# Varying an antibody Fv against a DUF1934 protein

The binder covers a patch of strands and adjoining loops on a DUF1934 domain-containing protein from Limosilactobacillus gastricus. This surface mixes positively charged side chains with nonpolar and aromatic ones. All structures and binding outcomes here come from computation, and none has been measured.

Target sequence, possibly one domain of the full protein: MVLQQAVTVEVSSLIRQGNQQEEFAFQEPGQLVQMGNQKRYLRYVERQNELETPIQFRFDQDQVILSRHGQLRSTMVFDQHQATISKYPTVYGVIDLTVRTQDLKVTIDWLRGQGEVWIKYQLLNQGQLLGNYQIKLQFKA

Starting Fv, numbered sequentially along each chain: VH: EVQLVQSGAEVKKPGESLKISCKGSGYTFTNAYIGWVRQMPGKGLEWMGIIKMSDSDTRYSPSFQGQVTISADKSISTAYLQWSSLKASDTAMYYCARSKTDDFEFDFWGQGTLVTVSS VL: DIQMTQSPSSLSASVGDRVTITCRASQSIVIALNWYQQKPGKAPKLLIYAADILESGVPSRFSGSGSGTDFTLTISSLQPEDFATYYCQQVYDYPLTFGQGTKVEVK

In silico complex, binder last:
Amino acid sequence: MVLQQAVTVEVSSLIRQGNQQEEFAFQEPGQLVQMGNQKRYLRYVERQNELETPIQFRFDQDQVILSRHGQLRSTMVFDQHQATISKYPTVYGVIDLTVRTQDLKVTIDWLRGQGEVWIKYQLLNQGQLLGNYQIKLQFKA
Amino acid sequence: EVQLVQSGAEVKKPGESLKISCKGSGYTFTNAYIGWVRQMPGKGLEWMGIIKMSDSDTRYSPSFQGQVTISADKSISTAYLQWSSLKASDTAMYYCARSKTDDFEFDFWGQGTLVTVSS
Amino acid sequence: DIQMTQSPSSLSASVGDRVTITCRASQSIVIALNWYQQKPGKAPKLLIYAADILESGVPSRFSGSGSGTDFTLTISSLQPEDFATYYCQQVYDYPLTFGQGTKVEVK
């Protein structure tokens, strides 16, 4: 059983808010981690200008949990069976965002250290749609 | 603001019972874990056990299994550590600590409860 | 049970020194390791989790490294407020055992 592997992570993000659409793509070194108690993770550091934000995806049976460990820590839970709440910190306080996961595909070959994760979701604030989002991760050892 | 507030210091005699508390505030306790840690005078940290607040699933260190009871009242966001019959060797500082998940990142700690057991 | 062994048990250092504390697990814990700082009369404070991730508000002179069985906490340039006792804790499997501690004292 492979417990920890270095991988190259390719990240693509699509953000649609109102009439605006933004796309981001980048590549980072990362780690694919599997612990014997069924905990499975993809870890990398998102680097933008002088800021480094550790990123962790945890893969549970029916959920994917995205954690960002920057200046302000945030967590999103992606679950196709139910909407979830993210306590999103801003400089002006914590707001509740509803996360509605529209599609969630996780295909990981833990032996070969390669895989693909695709997440399509919406964020809402107090019932108001803020936008539509997609994250695609591709990684290989 | 996340806080864990523990009950006050206790002076007890051997054979007496005791229940100390750890009350959380400033976050949702739904899936949080509260761990209990003993520190004997001049000694290191010892993990005693942990409880998941949502369902009271409880796990003990083998060294403390049967020696203490860990419980919770989620309606008031409070975890408890309890002895039915104290011993002099139970003299220690007791801490509670919180993790939001079963990744067990104990990021907030109570101030500690000093328990002194002497005749 | 997974035993955690810290080295050294104590050390003497001066302000400005590079301090290295090690923690060894009796079996692989992958990256499931936390580091704490404790000052006399105070509760422990989380410094590092997942072996190498700094907790919010922890100065960048602290760093963690390692995976598997061997882990290191490093203080790149010791400050007066860093004289304390440091503990590792494995969080891989129950019981969530601590190392015995490393006391960092003024030289």
């Amino acid at each position: 059983m492979v417990l920890q592997q270095a991988v190259t992570v390719e990240v693509s993000s699509l953000i649609r808010q109102g009439n605006q659409q933004e796309e981001f793509a980048f590549q980072e070194p990362g780690q694919l981690v599997q612990m014997g108690n069924q905990k499975r993770y993809l870890r990398y550091v998102e680097r933008q200008n002088e800021l480094e934000t550790p990123i962790q995806f945890r893969f549970d049976q029916d959920q994917v949990i995205l954690s960002r460990h920057g200046q302000l820590r945030s967590t999103m839970v992606f679950d196709q069976h139910q909407a979830t709440i993210s306590k999103y910190p801003t400089v002006y306080g914590v707001i509740d965002l509803t996360v509605r996961t529209q599609d969630l595909k996780v295909t990981i070959d833990w032996l070969r250290g390669q895989g693909e994760v695709w997440i399509k979701y919406q964020l809402l604030n107090q019932g108001q749609l803020l936008g539509n989002y997609q994250i695609k991760l591709q990684f290989k050892a | 603001e996340v806080q864990l507030v523990q009950s006050g210091a206790e002076v007890k005699k051997p054979g007496e019972s005791l229940k100390i508390s750890c009350k959380g505030s400033g976050y949702t306790f739904t899936n949080a874990y509260i761990g209990w840690v003993r520190q004997m005078p001049g000694k290191g940290l010892e993990w005693m056990g942990i409880i998941k607040m949502s369902d009271s699933d409880t796990r003990y260190s083998p060294s403390f299994q049967g020696q203490v009871t860990i419980s919770a009242d989620k309606s008031i966001s409070t975890a408890y550590l309890q002895w039915s019959s104290l011993k002099a060797s139970d003299t220690a500082m007791y801490y509670c600590a919180r993790s939001k998940t079963d990744d067990f990142e104990f990021d907030f700690w109570g101030q500690g409860t000093l328990v002194t057991v002497s005749s | 049970d997974i035993q955690m062994t810290q080295s050294p048990s104590s050390l003497s250092a001066s302000v400005g020194d590079r301090v290295t504390i090690t923690c060894r697990a009796s079996q692989s814990i992958v990256i499931a390791l936390n580091w704490y700082q404790q000052k006399p009369g105070k509760a422990p404070k989380l410094l590092i989790y997942a072996a190498d991730i700094l907790e919010s508000g922890v100065p960048s002179r602290f760093s963690g490294s390692g995976s598997g069985t061997d882990f290191t906490l490093t203080i790149s340039s010791l400050q007066p407020e860093d004289f304390a006792t440091y503990y590792c804790q494995q969080v891989y499997d129950y019981p969530l055992t601590f190392g015995q501690g490393t006391k960092v004292e003024v030289k």

At the start, heavy-chain Asp102, Asp103 and Glu105 in CDR-H3 form salt bridges with target Arg58 and Arg73. Light-chain CDR-L1 and CDR-L3 gather around target Met35, while CDR-L2 meets Arg43 and His69. Each mutant is built on and compared with the current lead, initially this Fv.

## 1. Heavy-chain K100E and light-chain S56F

Together, K100E and S56F are predicted to stabilize the complex. In CDR-L2, Ser56 only grazes target Gln71, whereas Phe56 lies against Gln71 and Leu72. Neither Lys100 nor Glu100 in CDR-H3 keeps a steady contact, though a negative charge may suit this basic surface better. The gain cannot be assigned to either change here, and both enter the current lead.

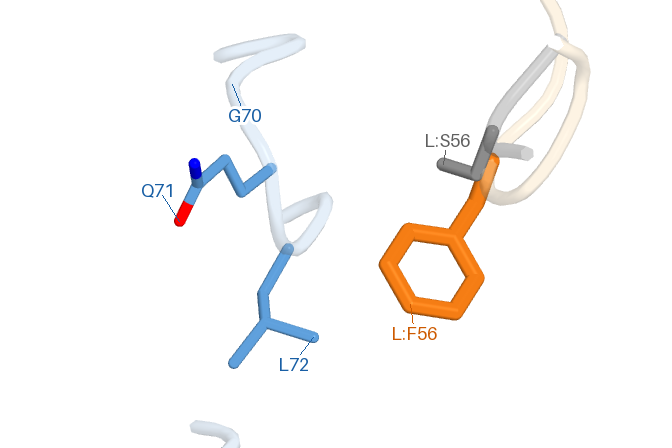
Light-chain S56F beside target Gly70, Gln71 and Leu72, with the old side chain gray, the new one orange and target residues blue. The close-ups each come from a single predicted structure, whose polar contacts are dashed; the text follows the consensus of the predictions, so the two can differ.

## 2. Heavy-chain D102F and light-chain V30I

With D102F and V30I, computed binding goes down sharply, and no reliable pose emerges. In the current lead, Asp102 pairs with target Arg58 and its backbone hydrogen-bonds to Lys39, while Val30 in CDR-L1 rests on Leu3, Gln4 and Met35. Phenylalanine cannot form the salt bridge, and isoleucine adds bulk, so either could be responsible. Neither is kept.

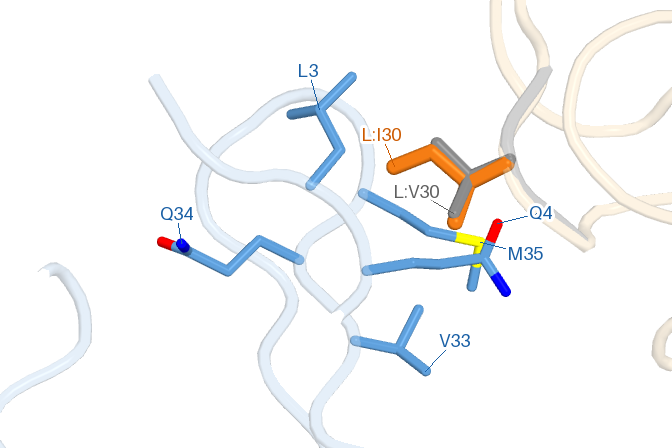
Light-chain V30I, overlaid on the earlier pose, near target Leu3, Gln4, Val33, Gln34 and Met35.

## 3. Light-chain A32L

A32L is expected to hurt badly. Ala32 in CDR-L1 sets its methyl group against target Met35, but the leucine mutant cannot be placed with confidence. Both side chains are nonpolar, so the likely problem is lack of room. Alanine stays.

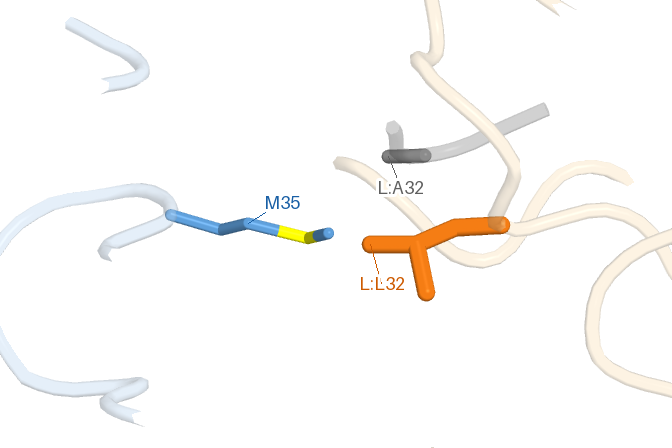
Light-chain A32L next to target Met35.

## 4. Light-chain I29F

I29F is predicted to be tolerated, with no clear gain. Ile29 in CDR-L1 brushes target Met35, and Phe29 brushes Val2 instead. Light-chain Val30 and Tyr92 pick up packing with Val2, while Ile31 trades target Val33 for Tyr41. These shifts appear to balance out, and the current lead keeps Ile29.

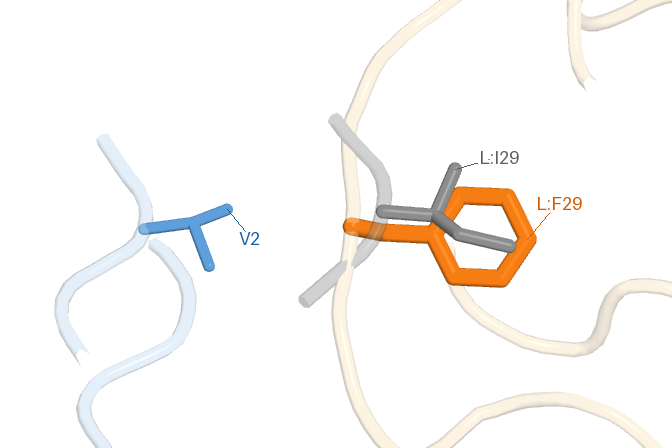
Light-chain I29F near target Val2.

## 5. Light-chain Y49M

The Y49M mutant is expected to be a stronger binder. Tyr49, a framework residue just before CDR-L2, hydrogen-bonds to and packs against target His69 and Arg73, while Met49 touches them only lightly. The contacts do not explain the gain, although a flexible side chain might let its neighbors settle better. Met49 joins the current lead.

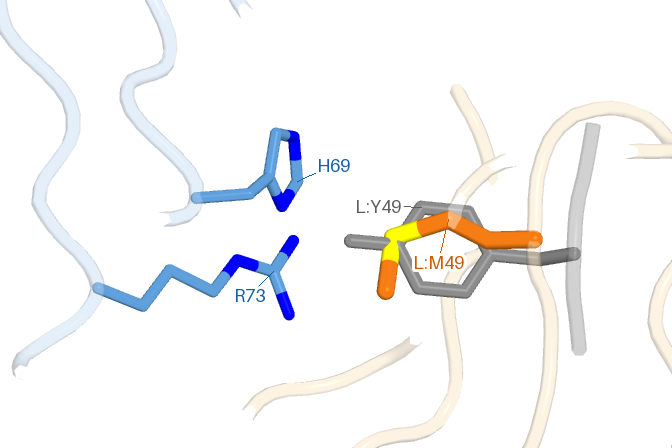
Light-chain Y49M beside target His69 and Arg73.

## 6. Light-chain Y92I

Y92I leaves computed binding about level. Tyr92 in CDR-L3 leans on target Met35 and hydrogen-bonds through its backbone to Asn37. Ile92 retains the packing without that bond, suggesting that a nonpolar contact is enough here. With nothing gained, tyrosine remains.

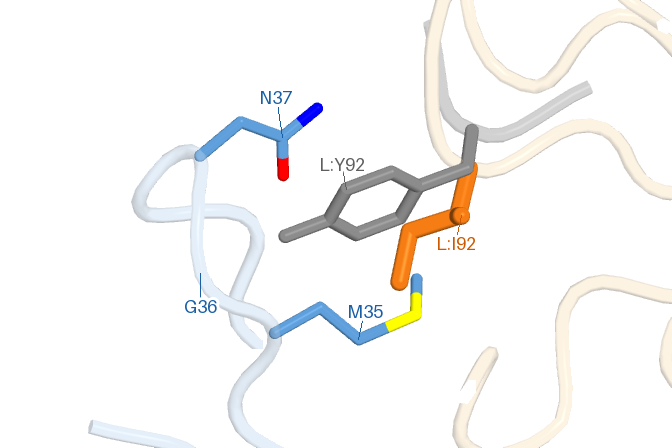
Light-chain Y92I with target Met35, Gly36 and Asn37.

## 7. Heavy-chain D102S and light-chain Y92N

D102S with Y92N is predicted to destabilize the complex severely, leaving its arrangement uncertain. Serine lacks the charge that pairs Asp102 with target Arg58, and polar asparagine is probably a poorer partner for Met35 than Tyr92. Their effects cannot be separated, and both are dropped.

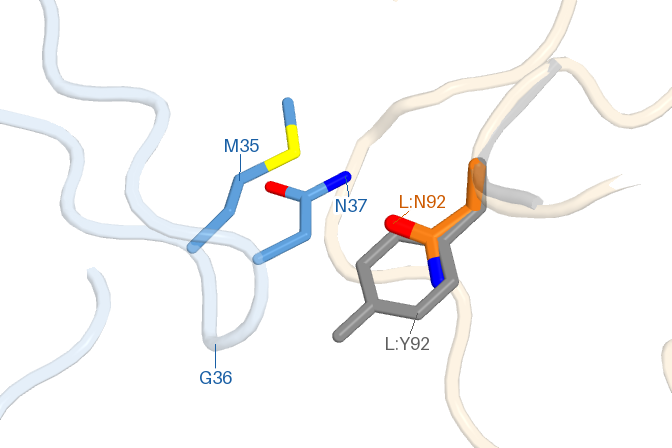
Light-chain Y92N, superimposed on the earlier pose, by target Met35, Gly36 and Asn37.

## 8. Heavy-chain D102F and light-chain D52E

The mutant carrying D102F and D52E is expected to be a far weaker binder and has no dependable pose. Phe102 again removes the charge facing target Arg58. In CDR-L2, Asp52 forms a salt bridge with Arg43; glutamate keeps the charge but holds it farther out. Since D102F accompanies it, the cost of that extra length is unknown. The current lead stands.

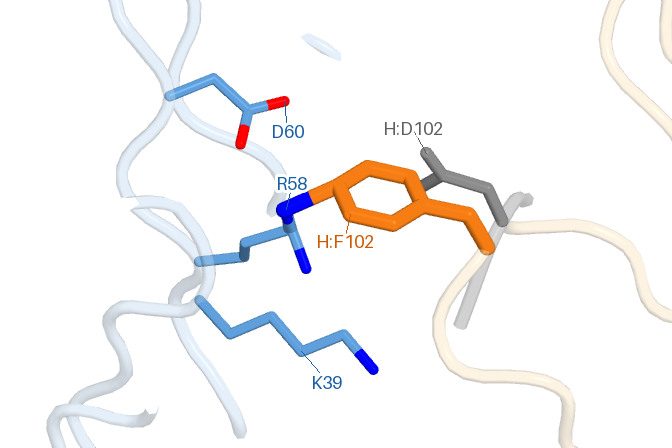
Heavy-chain D102F near target Lys39, Arg58 and Asp60.

## 9. Heavy-chain D103I

D103I is predicted to be highly damaging. Asp103 hydrogen-bonds to target Tyr41, packs against it and forms a salt bridge with Arg58. Isoleucine could supply packing but neither polar interaction, which plausibly explains why no convincing pose is found. Asp103 is retained.

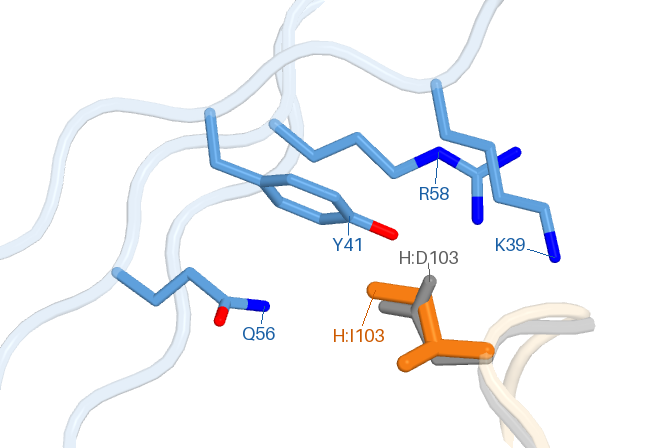
Heavy-chain D103I, placed on the earlier pose, among target Lys39, Tyr41, Gln56 and Arg58.

## 10. Heavy-chain Y27F and D103Y

Computed binding goes down steeply with Y27F and D103Y, and the pose is unresolved. Tyr27 in CDR-H1 rests against target Lys87, and phenylalanine preserves its ring. Tyr103 puts a large neutral group where aspartate engages Tyr41 and Arg58. Given D103I, the lost charge is the likelier cause, though Y27F may contribute. Both are discarded.

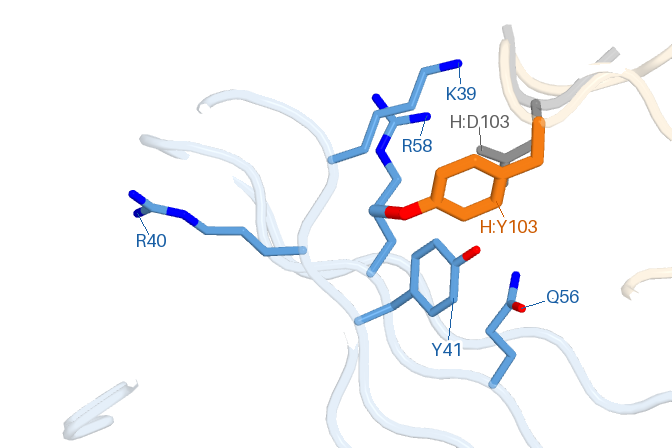
Heavy-chain D103Y with target Lys39, Arg40, Tyr41, Gln56 and Arg58.

## 11. Heavy-chain D102N and light-chain D52G

D102N plus D52G is expected to hurt greatly, with no trustworthy pose. Asparagine resembles Asp102 in shape but offers target Arg58 no charge, and glycine removes the side chain that pairs with Arg43. Lost charge pairing is a reasonable explanation, though each site's share is unknown. Neither change advances.

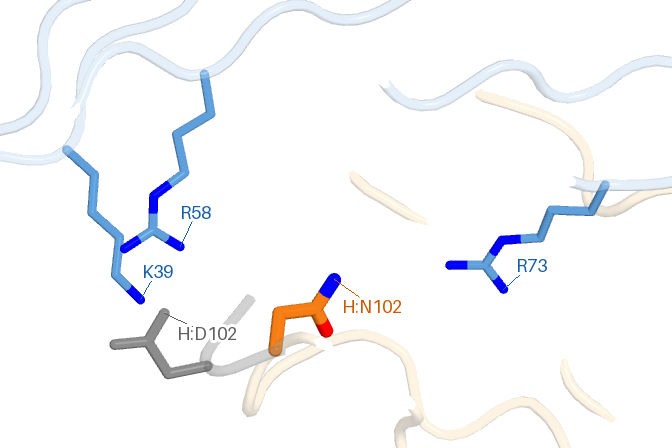
Heavy-chain D102N, mapped onto the earlier pose, near target Lys39, Arg58 and Arg73.

## 12. Heavy-chain E100Y and light-chain I53W

E100Y with I53W is predicted to destabilize the complex. Glu100 skims target Thr75, while Tyr100 packs against it. Ile53 in CDR-L2 sits on Pro54 and His69, and Trp53 extends this to Arg43, Ile55 and Gln56. However, the backbone of light-chain Ala50 loses its hydrogen bond to Arg43. That loss, or the missing negative charge at heavy-chain position 100, may outweigh the added packing. The current lead is unchanged.

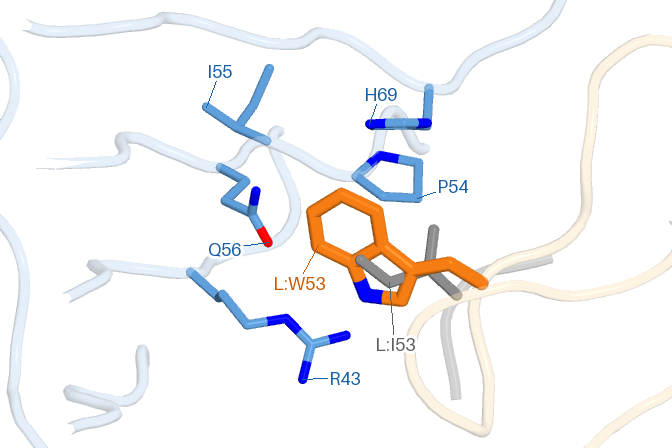
Light-chain I53W against target Arg43, Pro54, Ile55, Gln56 and His69.

## 13. Light-chain F56S

F56S, which restores the starting residue, is predicted to be advantageous. Phe56 lies against target Gln71, whereas Ser56 now hydrogen-bonds to the backbone of Arg73. A small hydroxyl seems to suit this loop better than a ring. This hints that K100E drove the first mutant's gain, although Y49M has since altered the surroundings. Ser56 returns to the current lead.

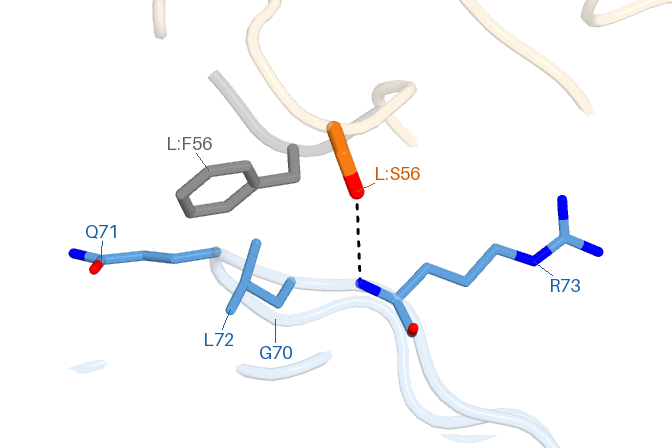
Light-chain F56S beside target Gly70, Gln71, Leu72 and Arg73.

## 14. Heavy-chain D102T

D102T makes computed binding go down drastically. In the current lead, Asp102 forms salt bridges with target Lys39 and Arg58, alongside its backbone hydrogen bond to Lys39. The threonine mutant yields no credible pose. This change stands alone, and every replacement tried here is neutral, so the negative charge is probably what matters. Aspartate stays.

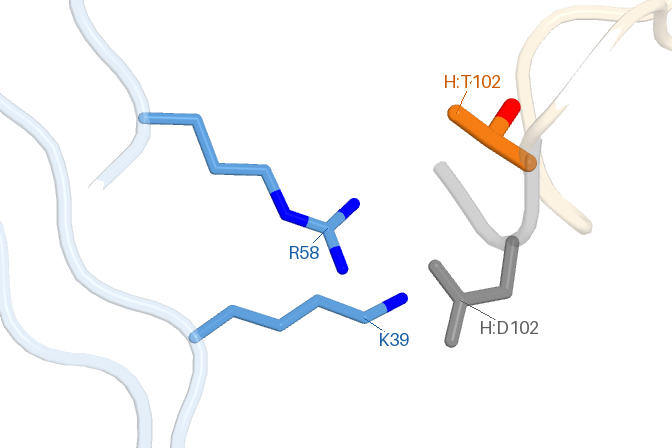
Heavy-chain D102T, overlaid on the earlier pose, with target Lys39 and Arg58.

## 15. Heavy-chain Y27L and light-chain A32L

Combining Y27L and A32L is expected to give a much weaker binder, whose placement is uncertain. Leu27 removes the ring lying on target Lys87, and Leu32 presumably crowds Met35. A32L alone already has a severe predicted cost, so little can be learned about Y27L. Neither is adopted.

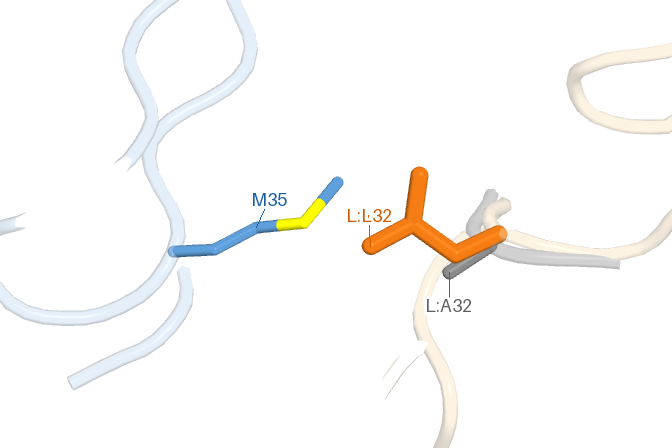
Light-chain A32L facing target Met35.

## 16. Light-chain I31P

I31P is predicted to be very damaging. Ile31 in CDR-L1 packs against target Val33 and Arg43, while Pro31 reaches only Arg43. Light-chain Val30 and Ala32 also lose Met35, and framework Ser67 loses its hydrogen bond to target Gln4. Proline's constrained backbone may reshape the loop and spread the damage. Ile31 remains.

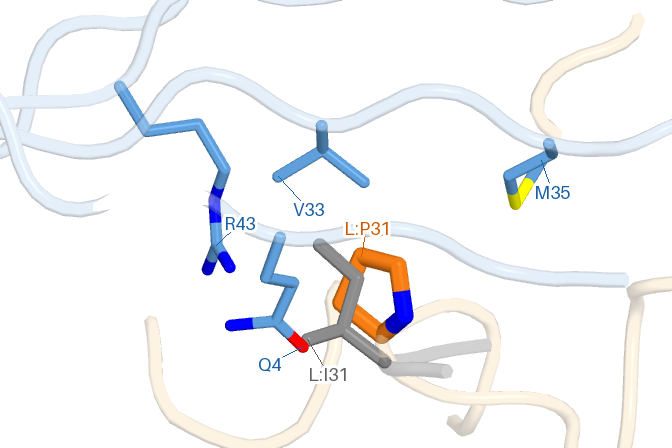
Light-chain I31P near target Gln4, Val33, Met35 and Arg43.

## The resulting design

The best design comes from mutant 13 and differs from the start by heavy-chain K100E and light-chain Y49M. It is expected to be a far stronger binder than the starting Fv, though confidence in its modelled interface is only moderate.

Final Fv: VH: EVQLVQSGAEVKKPGESLKISCKGSGYTFTNAYIGWVRQMPGKGLEWMGIIKMSDSDTRYSPSFQGQVTISADKSISTAYLQWSSLKASDTAMYYCARSETDDFEFDFWGQGTLVTVSS VL: DIQMTQSPSSLSASVGDRVTITCRASQSIVIALNWYQQKPGKAPKLLIMAADILESGVPSRFSGSGSGTDFTLTISSLQPEDFATYYCQQVYDYPLTFGQGTKVEVK

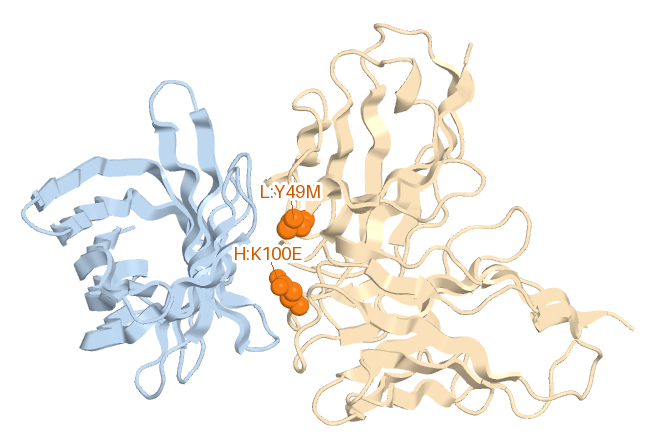
The whole final complex, with the target pale blue, the binder pale orange and side chains that differ from the start as orange spheres.

## What this target wants from a binder

The predictions favor negative charge facing the target's basic residues. The clearest cases are heavy-chain Asp102, against Lys39 and Arg58, and Asp103, against Tyr41 and Arg58. Heavy-chain Glu105 and light-chain Asp52 pair with Arg73 and Arg43, and heavy-chain Glu100 may help, but none is tested alone.

Around target Val33 and Met35, the predictions favor closely fitted nonpolar side chains: light-chain Val30, Ile31 and a small Ala32, with tyrosine or isoleucine at position 92. Near target His69 and Arg73, they prefer light-chain methionine to tyrosine at 49 and serine to phenylalanine at 56.

The changes to avoid, by these predictions, are neutral replacements at heavy-chain 102 or 103, extra bulk at light-chain 32 and proline at light-chain 31. Large aromatics that widen the contact area do not reliably improve computed binding.